The target is an anti-sigma factor antagonist from an unclassified member of the Spirochaetota, possibly just one domain of the full protein. The binding site lay mostly toward its C-terminal end, where helices, loops and a strand offer a mix of charged side chains, nonpolar patches and backbone groups.

Target sequence: MDITISNQTDDMAIVSISGKFTIEDVHPFKDKTGPLIKDTMKTILMNLGEMEYIDSSGIGALILLTNSSKNLNIDLIIYNIQKEIMNVFKIAYLDKFFHIVPAAELKKAFPDIHL

The binder was a 126-residue nanobody, numbered here sequentially rather than by an antibody convention.

Starting sequence: DVQLVESGGGLVQAGGSLRLSCAASGFKFIIYPMYWGRQAPGKGREWVSGIGSFSDDTAYASSVKGRFTISRDNAKNTLYLQMNNLKPEDTALYYCVKRKGYTGDPEDIDLDDAYWGQGTQVTVSS

Predicted complex (target, then binder):
């Protein structure tokens, strides 16, 4: 797994994940994303377009980050999720739990952000 | 700075209709679900209806289902409630509502974890 964080403003960041998100990646993911969970953050955009695979450990890490974000009123928004992974989320009802937005609608909401 | 400004309330006879509007600002309206709530005289606040952002999922309290229609215009950042066949028990202060946290469910409303507008009065006479 490769993870890139691009701070757009003092209150917005883009997190991009590529490759496979498995148990070996959970601690690096938490270390990279943990500093984003702060009182001044308002929006975290999560680009999953290059994430090819995720297991239950990776899903658990995303759930924890989402819950941590909610506790501080940070909106964590997932976009570009691949169809196969979305189907897994739908079976587990995670498509209602995660804030998932099509990239086209996200571009309308944030027209100045290069997604 | 979430701002929710309701309008369109008034006095109407039973069986009549009203259309409420809510102008929303201070957040990216098009990616959030929205809700209507109301408070009748001497009662607590209650959920009336909810609508999803772009999936158009809608939900209604049983007391208004079939009579009220929630809708939204994302280009105008405006939420609507069309109220038909109004009854005296619909008399209330009506509020536009946005949750502070995200949920994808139009029925999932935590009244204590939400932004509420100032409201618009609807009075239904016999």
């Amino acid at each position: 797994m490769d993870i890139t964080i691009s701070n757009q403003t003092d209150d917005m960041a883009i997190v991009s994940i590529s490759g496979k998100f498995t148990i070996e990646d959970v601690h690096p993911f938490k270390d990279k994303t943990g500093p984003l969970i702060k009182d001044t953050m308002k929006t975290i955009l999560m680009n999953l377009g290059e994430m090819e695979y995720i297991d239950s450990s990776g899903i658990g890490a995303l759930i924890l980050l989402t819950n941590s974000s909610k506790n501080l009123n940070i909106d964590l928004i997932i976009y570009n999720i691949q169809k196969e992974i979305m189907n897994v989320f739908k079976i587990a009802y995670l498509d209602k739990f995660f804030h998932i937005v099509p990239a086209a609608e996200l571009k309308k909401a944030f027209p100045d952000i290069h997604l | 700075d979430v701002q929710l400004v309701e309008s369109g309330g008034g006095l109407v006879q039973a069986g009549g209709s009203l259309r409420l509007s809510c102008a929303a600002s201070g957040f990216k309206f098009i990616i959030y679900p929205m809700y209507w709530g109301r408070q009748a005289p001497g009662k607590g606040r209650e959920w009336v209806s909810g609508i999803g952002s772009f999936s158009d999922d809608t939900a209604y309290a049983s007391s208004v289902k079939g009579r009220f229609t929630i809708s939204r215009d994302n280009a105008k950042n405006t939420l609507y409630l069309q109220m038909n066949n109004l009854k005296p028990e619909d008399t209330a202060l009506y509020y536009c509502v946005k949750r502070k946290g995200y949920t994808g469910d139009p029925e999932d409303i935590d009244l204590d974890d939400a932004y509420w507008g100032q409201g618009t009065q609807v009075t239904v006479s016999s």

All the structures and outcomes that follow are model predictions, not experimental results.

In the starting design, the nanobody's CDR1 loop lay across the target's Asp75, His99, Val101, Lys108, Ala109 and Phe110. CDR2 reached target Pro102 and Lys96, and CDR3 touched target Phe98 and His99. Each mutant was built on, and compared with, the working design, meaning the best one up to that point. Substitutions always refer to the nanobody.

The first mutant was I30R/Y102W. Ile30 in CDR1 had packed against target Lys108 and Ala109, and Tyr102 in CDR3 against target Phe98 and His99. The pair was predicted to boost binding and became the working design. Arg30 kept the packing and added a salt bridge to target Glu105, despite lying near the like charge of Lys108. Trp102 met the same partners as the tyrosine with a larger ring. Either change could have supplied the gain.

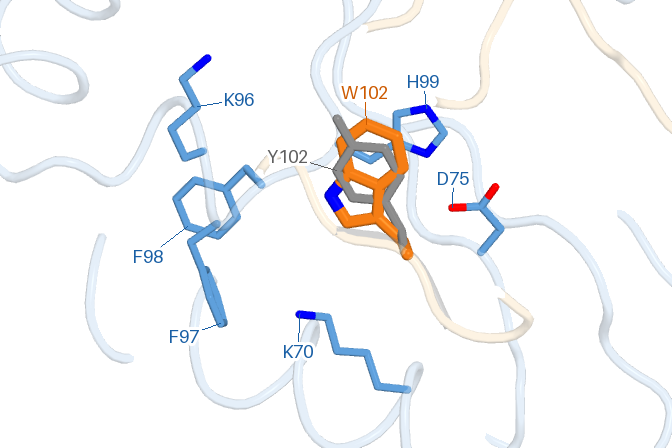
Y102W beside target Lys96, Phe98 and His99, with the old side chain in gray, the new one in orange and target residues in blue. Only one of the repeated predictions is pictured each time, with dashes for its possible hydrogen bonds; some don't hold up in repeat predictions, and the text doesn't count them.

Next came K28W/I31L/W102S. Lys28 had hydrogen-bonded to the backbone of target Ala109, while Ile31 packed on target His99, Val101 and Ala109, and Trp102 on Phe98 and His99. The combination was predicted to be strongly deleterious. Trp28 lost the hydrogen bond, and Leu31 kept its backbone bond to His99 but shifted its side chain toward target Leu106 and Phe110. Ser102 no longer reached Phe98, so the loss of aromatic surface was one plausible cause.

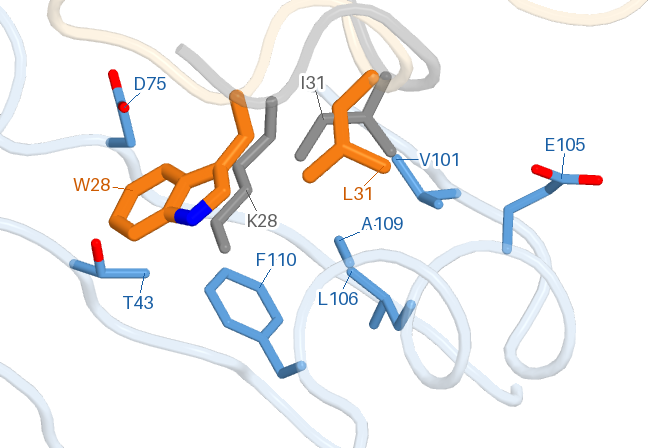
I31L and K28W with target Val101, Leu106, Ala109 and Phe110.

R30Y/I31F/F54L replaced the arginine paired with target Glu105, the isoleucine on target His99, and a CDR2 phenylalanine resting on target Val101, Pro102 and Glu105. This was predicted to diminish binding sharply. No reliable bound arrangement emerged, though two adjacent new rings may have crowded CDR1.

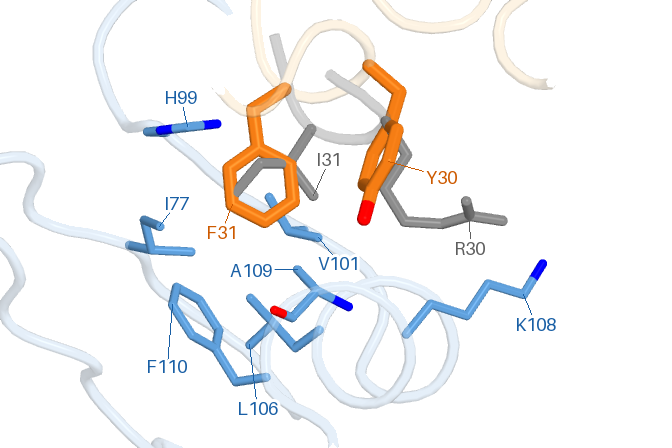
I31F and R30Y near target His99, Val101, Lys108 and Ala109.

In K28P/Y32F/P33N/D105T, Lys28 had been donating its hydrogen bond to target Ala109, and Tyr32 had bonded to target Asp75. Pro33 and the nanobody's Asp105 had no consistent partners. The set was predicted to be beneficial and was carried forward. Pro28 and Phe32 kept the packing of their predecessors but gave up both hydrogen bonds, and the salt bridge from Asp57 to target Lys96 disappeared. In exchange, Trp102 bonded to the target backbone at Lys96 and Phe98, and Tyr115 to target Asn73. The loops may have settled into a better fit, although no single substitution could be credited.

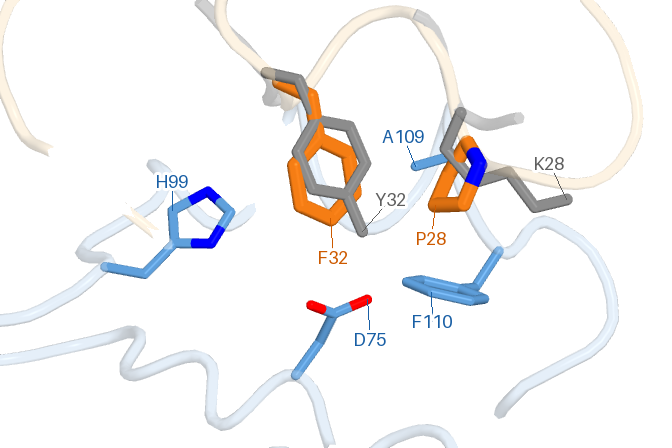
K28P and Y32F with target Asp75, His99, Ala109 and Phe110.

R30S/F32Y/F54Y/K100T altered the Arg30 salt bridge, the Phe32 ring on target Asp75 and His99, the Phe54 ring by target Pro102, and a CDR3 lysine that grazed target Asn73 and Asp75. Predicted binding was greatly diminished. Tyr32 regained its bond to Asp75, but Ser30 only brushed Glu105, Tyr54 retained only Pro102, and the hydrogen bonds from Trp102 and Tyr115 vanished. The restored bond apparently could not cover those losses.

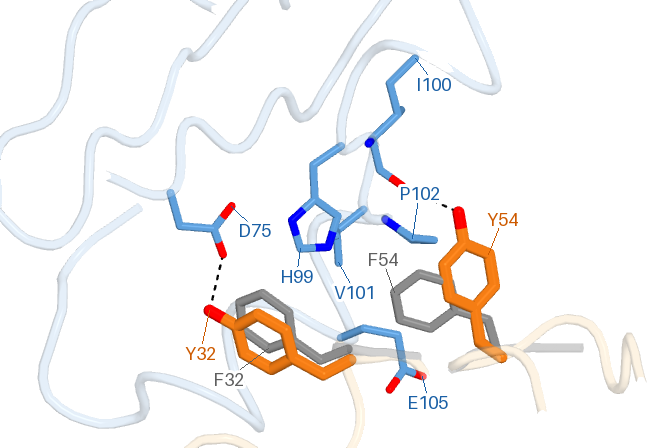
F54Y and F32Y with target Asp75, His99, Val101 and Pro102.

G52S/I109V changed a CDR2 residue and a CDR3 residue, neither in regular contact with the target. It was predicted to be neutral, and the working design stayed as it was. The new side chains also stayed clear of the target, which may explain the result, though Lys100 gained packing on target Asn73 and the Trp102 backbone bonded to target Lys70.

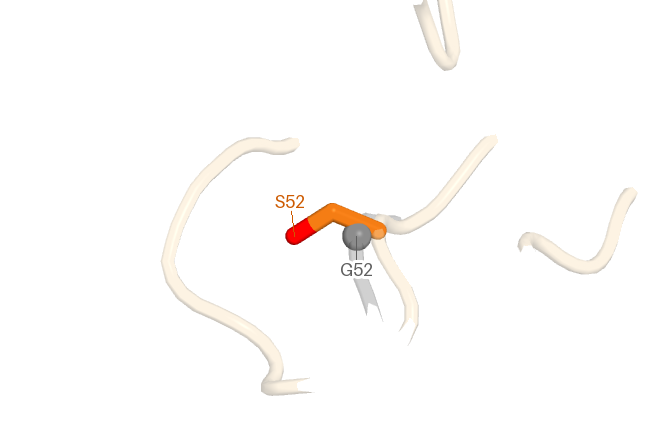
G52S, with no target residue near enough to be drawn.

R30I/F32W/G104A/Y115E involved Arg30 at target Glu105, Phe32 at target Asp75 and His99, Gly104 with its backbone bond to target Lys96, and Tyr115 with its bond to target Asn73. The mutant was predicted to be highly deleterious. Ile30 and Trp32 still packed, but the salt bridge was gone, Ala104 and Glu115 lost touch with the target, and Trp102 lost its backbone bonds. Packing alone seemed a poor replacement for these polar links.

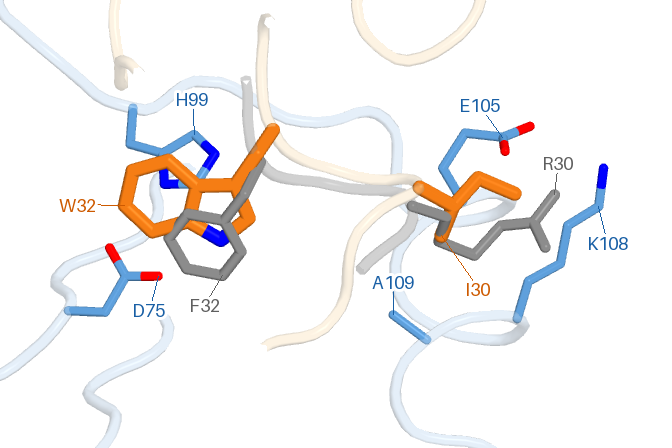
R30I and F32W with target Asp75, His99, Glu105 and Lys108.

R30I/W102Y restored two starting residues, in place of the arginine bridging to target Glu105 and the tryptophan bonded to the backbone of target Lys96 and Phe98. A large drop in binding was predicted. Ile30 packed on Lys108 and Ala109, and Tyr102 on Phe98 and His99, but neither made the polar contacts. With the other positions unchanged, this pointed to the charge, the indole or both as important.

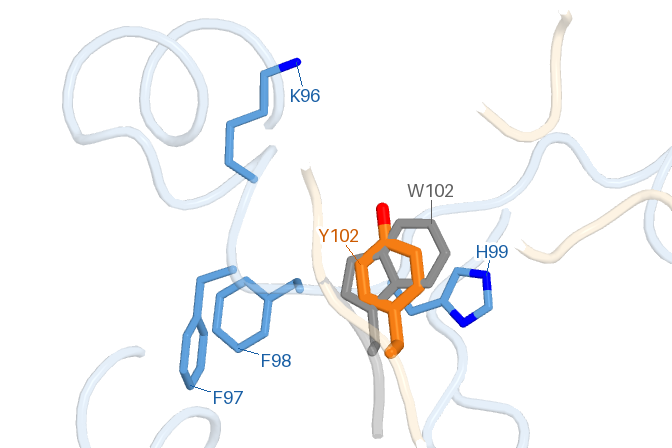
W102Y next to target Lys96, Phe97, Phe98 and His99.

F54D/R99A/T103S swapped out Phe54, which packed on target Val101, Pro102 and Glu105, along with two CDR3 residues. Of those, Arg99 had no lasting contact and Thr103 just grazed target Lys96. The trio was predicted to boost binding and became the new working design. None of the new residues held a contact, but Trp102 gained packing on target Phe98, and Thr105 on Lys96. The Phe54 ring was dispensable in this combination. Smaller CDR3 side chains may have let that loop sit closer, though the contacts did not fully explain the gain.

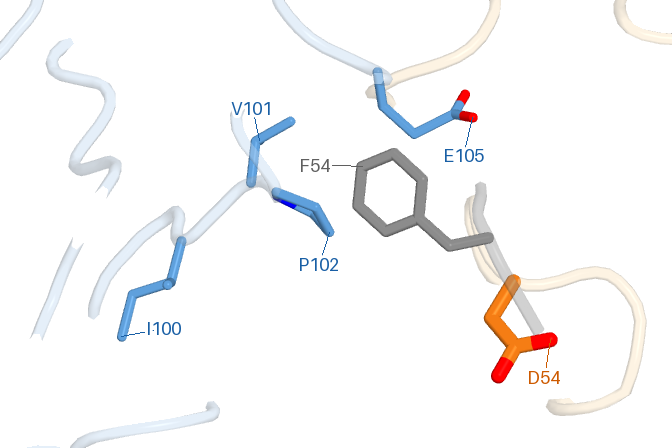
F54D near target Ile100, Val101, Pro102 and Glu105.

R30G/W102P exchanged the side chain paired with target Glu105 and the ring lying on target Phe98 and His99. It was predicted to diminish binding severely. Gly30 scarcely met Glu105, Pro102 only skimmed target Ile74 and Asp75, and the nanobody shifted, with Ile31 losing its packing on His99 and Phe32 its packing on Asp75. The two long side chains had probably helped hold the orientation.

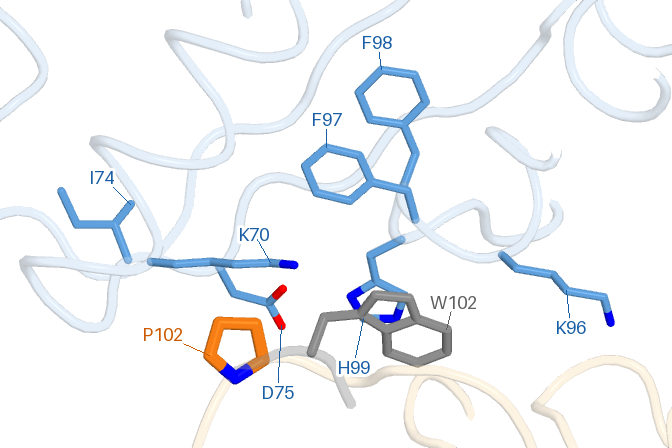
W102P among target Ile74, Asp75, Lys96, Phe98 and His99.

R30G/G101Y/W102S/G104F changed those same two residues, plus CDR3 glycines in faint contact with target Asp75 and Lys96, respectively. This was predicted to be very deleterious, and the model found no convincing complex. Rings at the glycine positions may have distorted the loop, but losing Arg30 and Trp102 could have been enough.

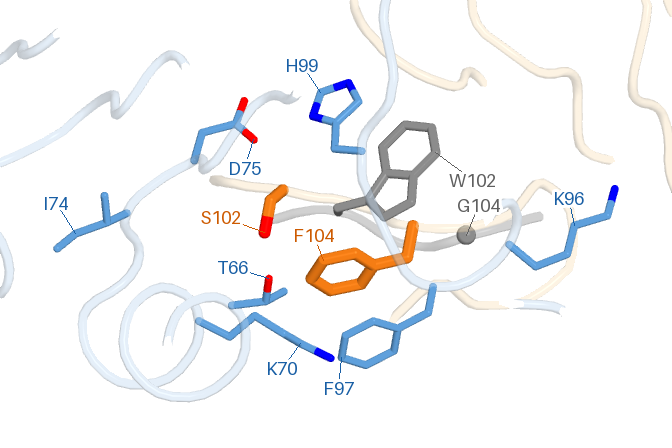
W102S and G104F with target Lys70, Asp75, Lys96 and His99.

In I31V/F32Y/G104Y/Y115P, Ile31 had packed on target His99, Val101, Glu105 and Ala109, and Phe32 on Asp75 and His99. Gly104 lay at the edge of target Lys96, and Tyr115 no longer had a stable partner. Binding was predicted to fall steeply, with the nanobody's placement left uncertain. Valine may have underfilled the space at 31, or the CDR3 changes may have reshaped that loop.

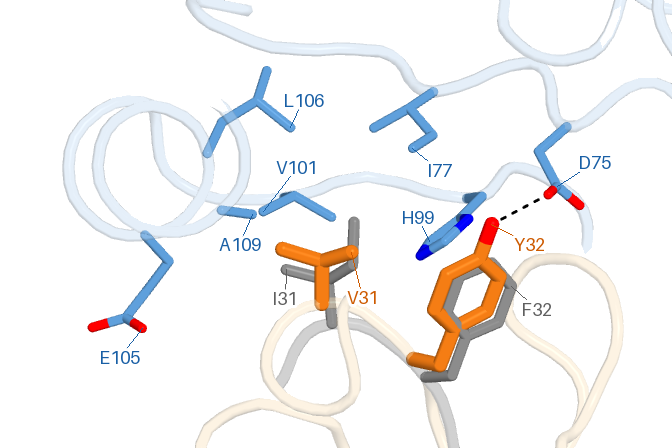
I31V and F32Y with target Asp75, His99, Val101 and Ala109.

P28W/R30I/T105Y replaced the proline on target Phe110, the arginine at target Glu105 and the threonine on target Lys96. The model predicted a strongly deleterious effect and gave no dependable binding geometry. Removing the charge while adding bulk at both ends of the interface was a possible explanation.

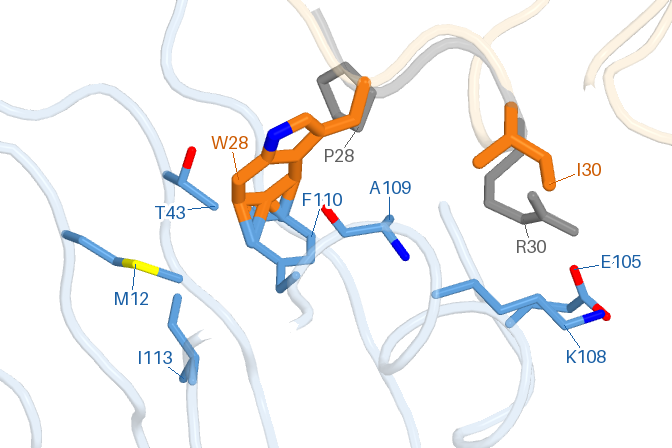
R30I and P28W near target Glu105, Lys108, Ala109 and Phe110.

I31M/D57Y/W102Y changed Ile31 on target His99 and Val101, Asp57 at the fringe of target Lys96, and Trp102 with its bonds to the target backbone. It was predicted to diminish binding greatly. Met31 reached target Ile77, Leu106 and Phe110 but, like leucine earlier, stopped packing on His99. Tyr57 found no partner, and Tyr102 again lacked the hydrogen bonds. Reaching further into the nonpolar patch did not appear to compensate.

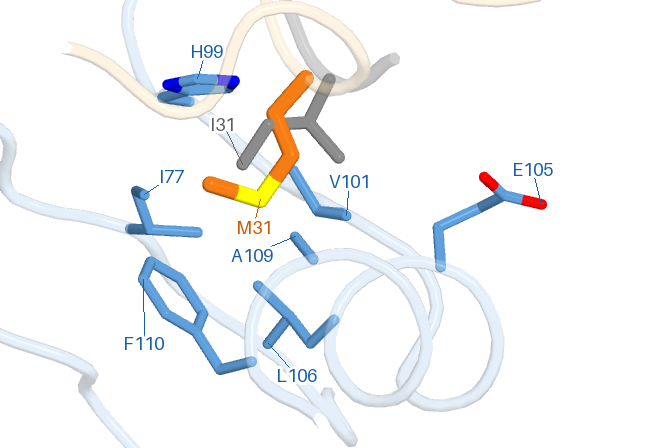
I31M with target Ile77, His99, Val101, Leu106 and Phe110.

P28W/F32H/G101T/G104E altered the CDR1 residues resting on target Phe110 and on Asp75 and His99, together with the glycines beside target Asp75 and Lys96. The outcome was predicted to be heavily deleterious. Without a trustworthy complex the cause stayed open, although glycine permits backbone turns that threonine and glutamate resist.

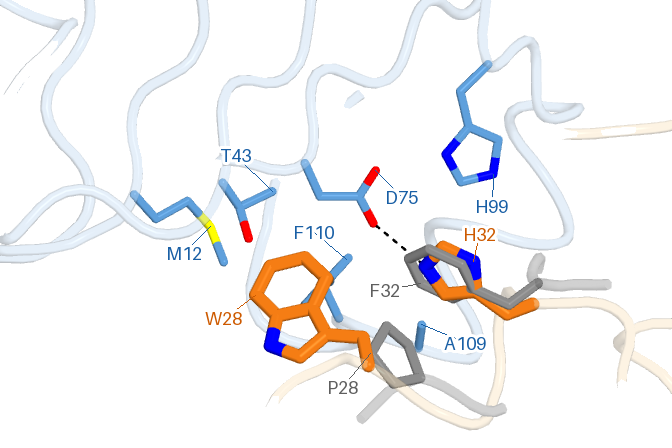
F32H and P28W with target Asp75, His99, Ala109 and Phe110.

F32H/W102Y substituted the two rings that packed on target His99, one also touching Asp75 and the other bonded to the Lys96 and Phe98 backbone. This was predicted to be deleterious, though less so than the other losses. His32 hydrogen-bonded to Asp75 but lost the packing, while Tyr102 packed without the backbone bonds. Once again, a bond to Asp75 seemed insufficient to offset what was given up.

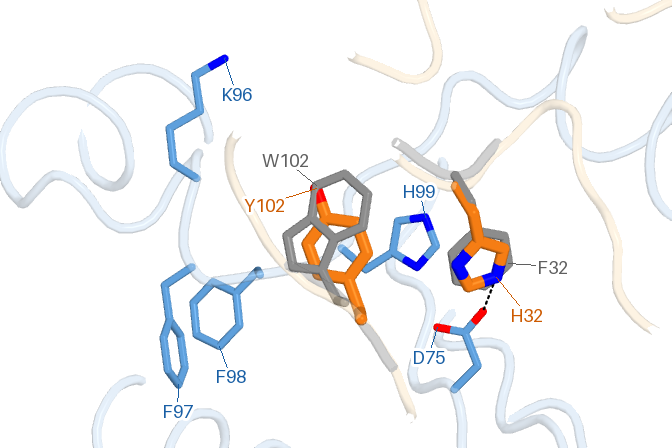
W102Y and F32H with target Asp75, Lys96, Phe98 and His99.

P28F/G104Y put aromatic rings in place of the proline on target Phe110 and the glycine skirting target Lys96. Predicted binding was sharply diminished, and the model could not place the nanobody with confidence. Every mutant with a ring at either position had fared poorly, suggesting limited room or a need for particular backbone shapes, but neither position was tested alone.

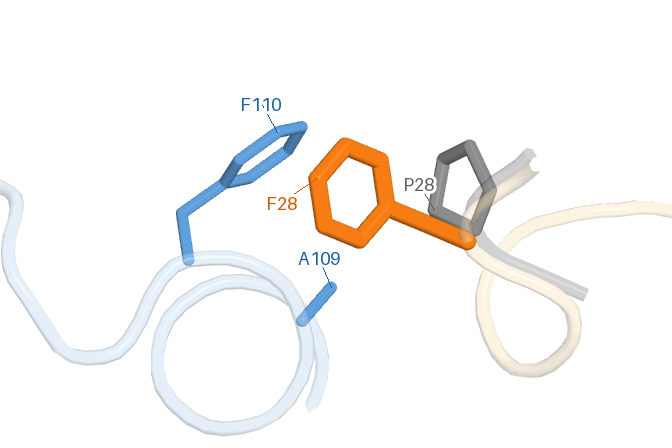
P28F beside target Ala109 and Phe110.

The best design overall was therefore the one produced by F54D/R99A/T103S. It carried K28P, I30R, Y32F, P33N, F54D, R99A, Y102W, T103S and D105T. It was predicted to bind far better than the starting nanobody, with a confidently modelled interface.

Final sequence: DVQLVESGGGLVQAGGSLRLSCAASGFPFRIFNMYWGRQAPGKGREWVSGIGSDSDDTAYASSVKGRFTISRDNAKNTLYLQMNNLKPEDTALYYCVKAKGWSGTPEDIDLDDAYWGQGTQVTVSS

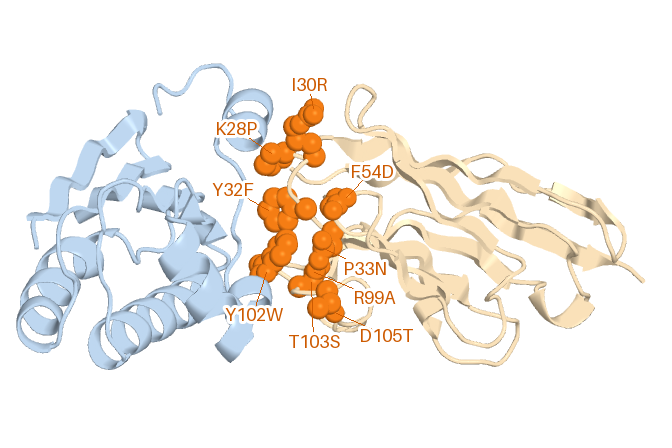
The final complex, with the target in pale blue, the nanobody in pale orange and side chains that differ from the start as orange spheres.

For this target, the predictions favor an interface carried by CDR1 and CDR3, meeting around target His99. They favor arginine at nanobody position 30, long enough to pack on target Lys108 and Ala109 while pairing with Glu105. At 102 they favor tryptophan, which covers target Phe98 and His99 and hydrogen-bonds to the backbone of Lys96 and Phe98. Between these anchors, the preferred residues are a branched, nonpolar isoleucine at 31 against His99 and Val101, and phenylalanine at 32 over Asp75 and His99. A compact proline at 28 and threonine at 105 finish the edges, on target Phe110 and Lys96.

The predictions argue against giving up Arg30 or Trp102, placing large rings at 28 or 104, replacing the glycines at 101 and 104, or trading packing for a hydrogen bond to Asp75. Because the substitutions were always made in groups, these preferences are best read as features of a combination that worked well in the model.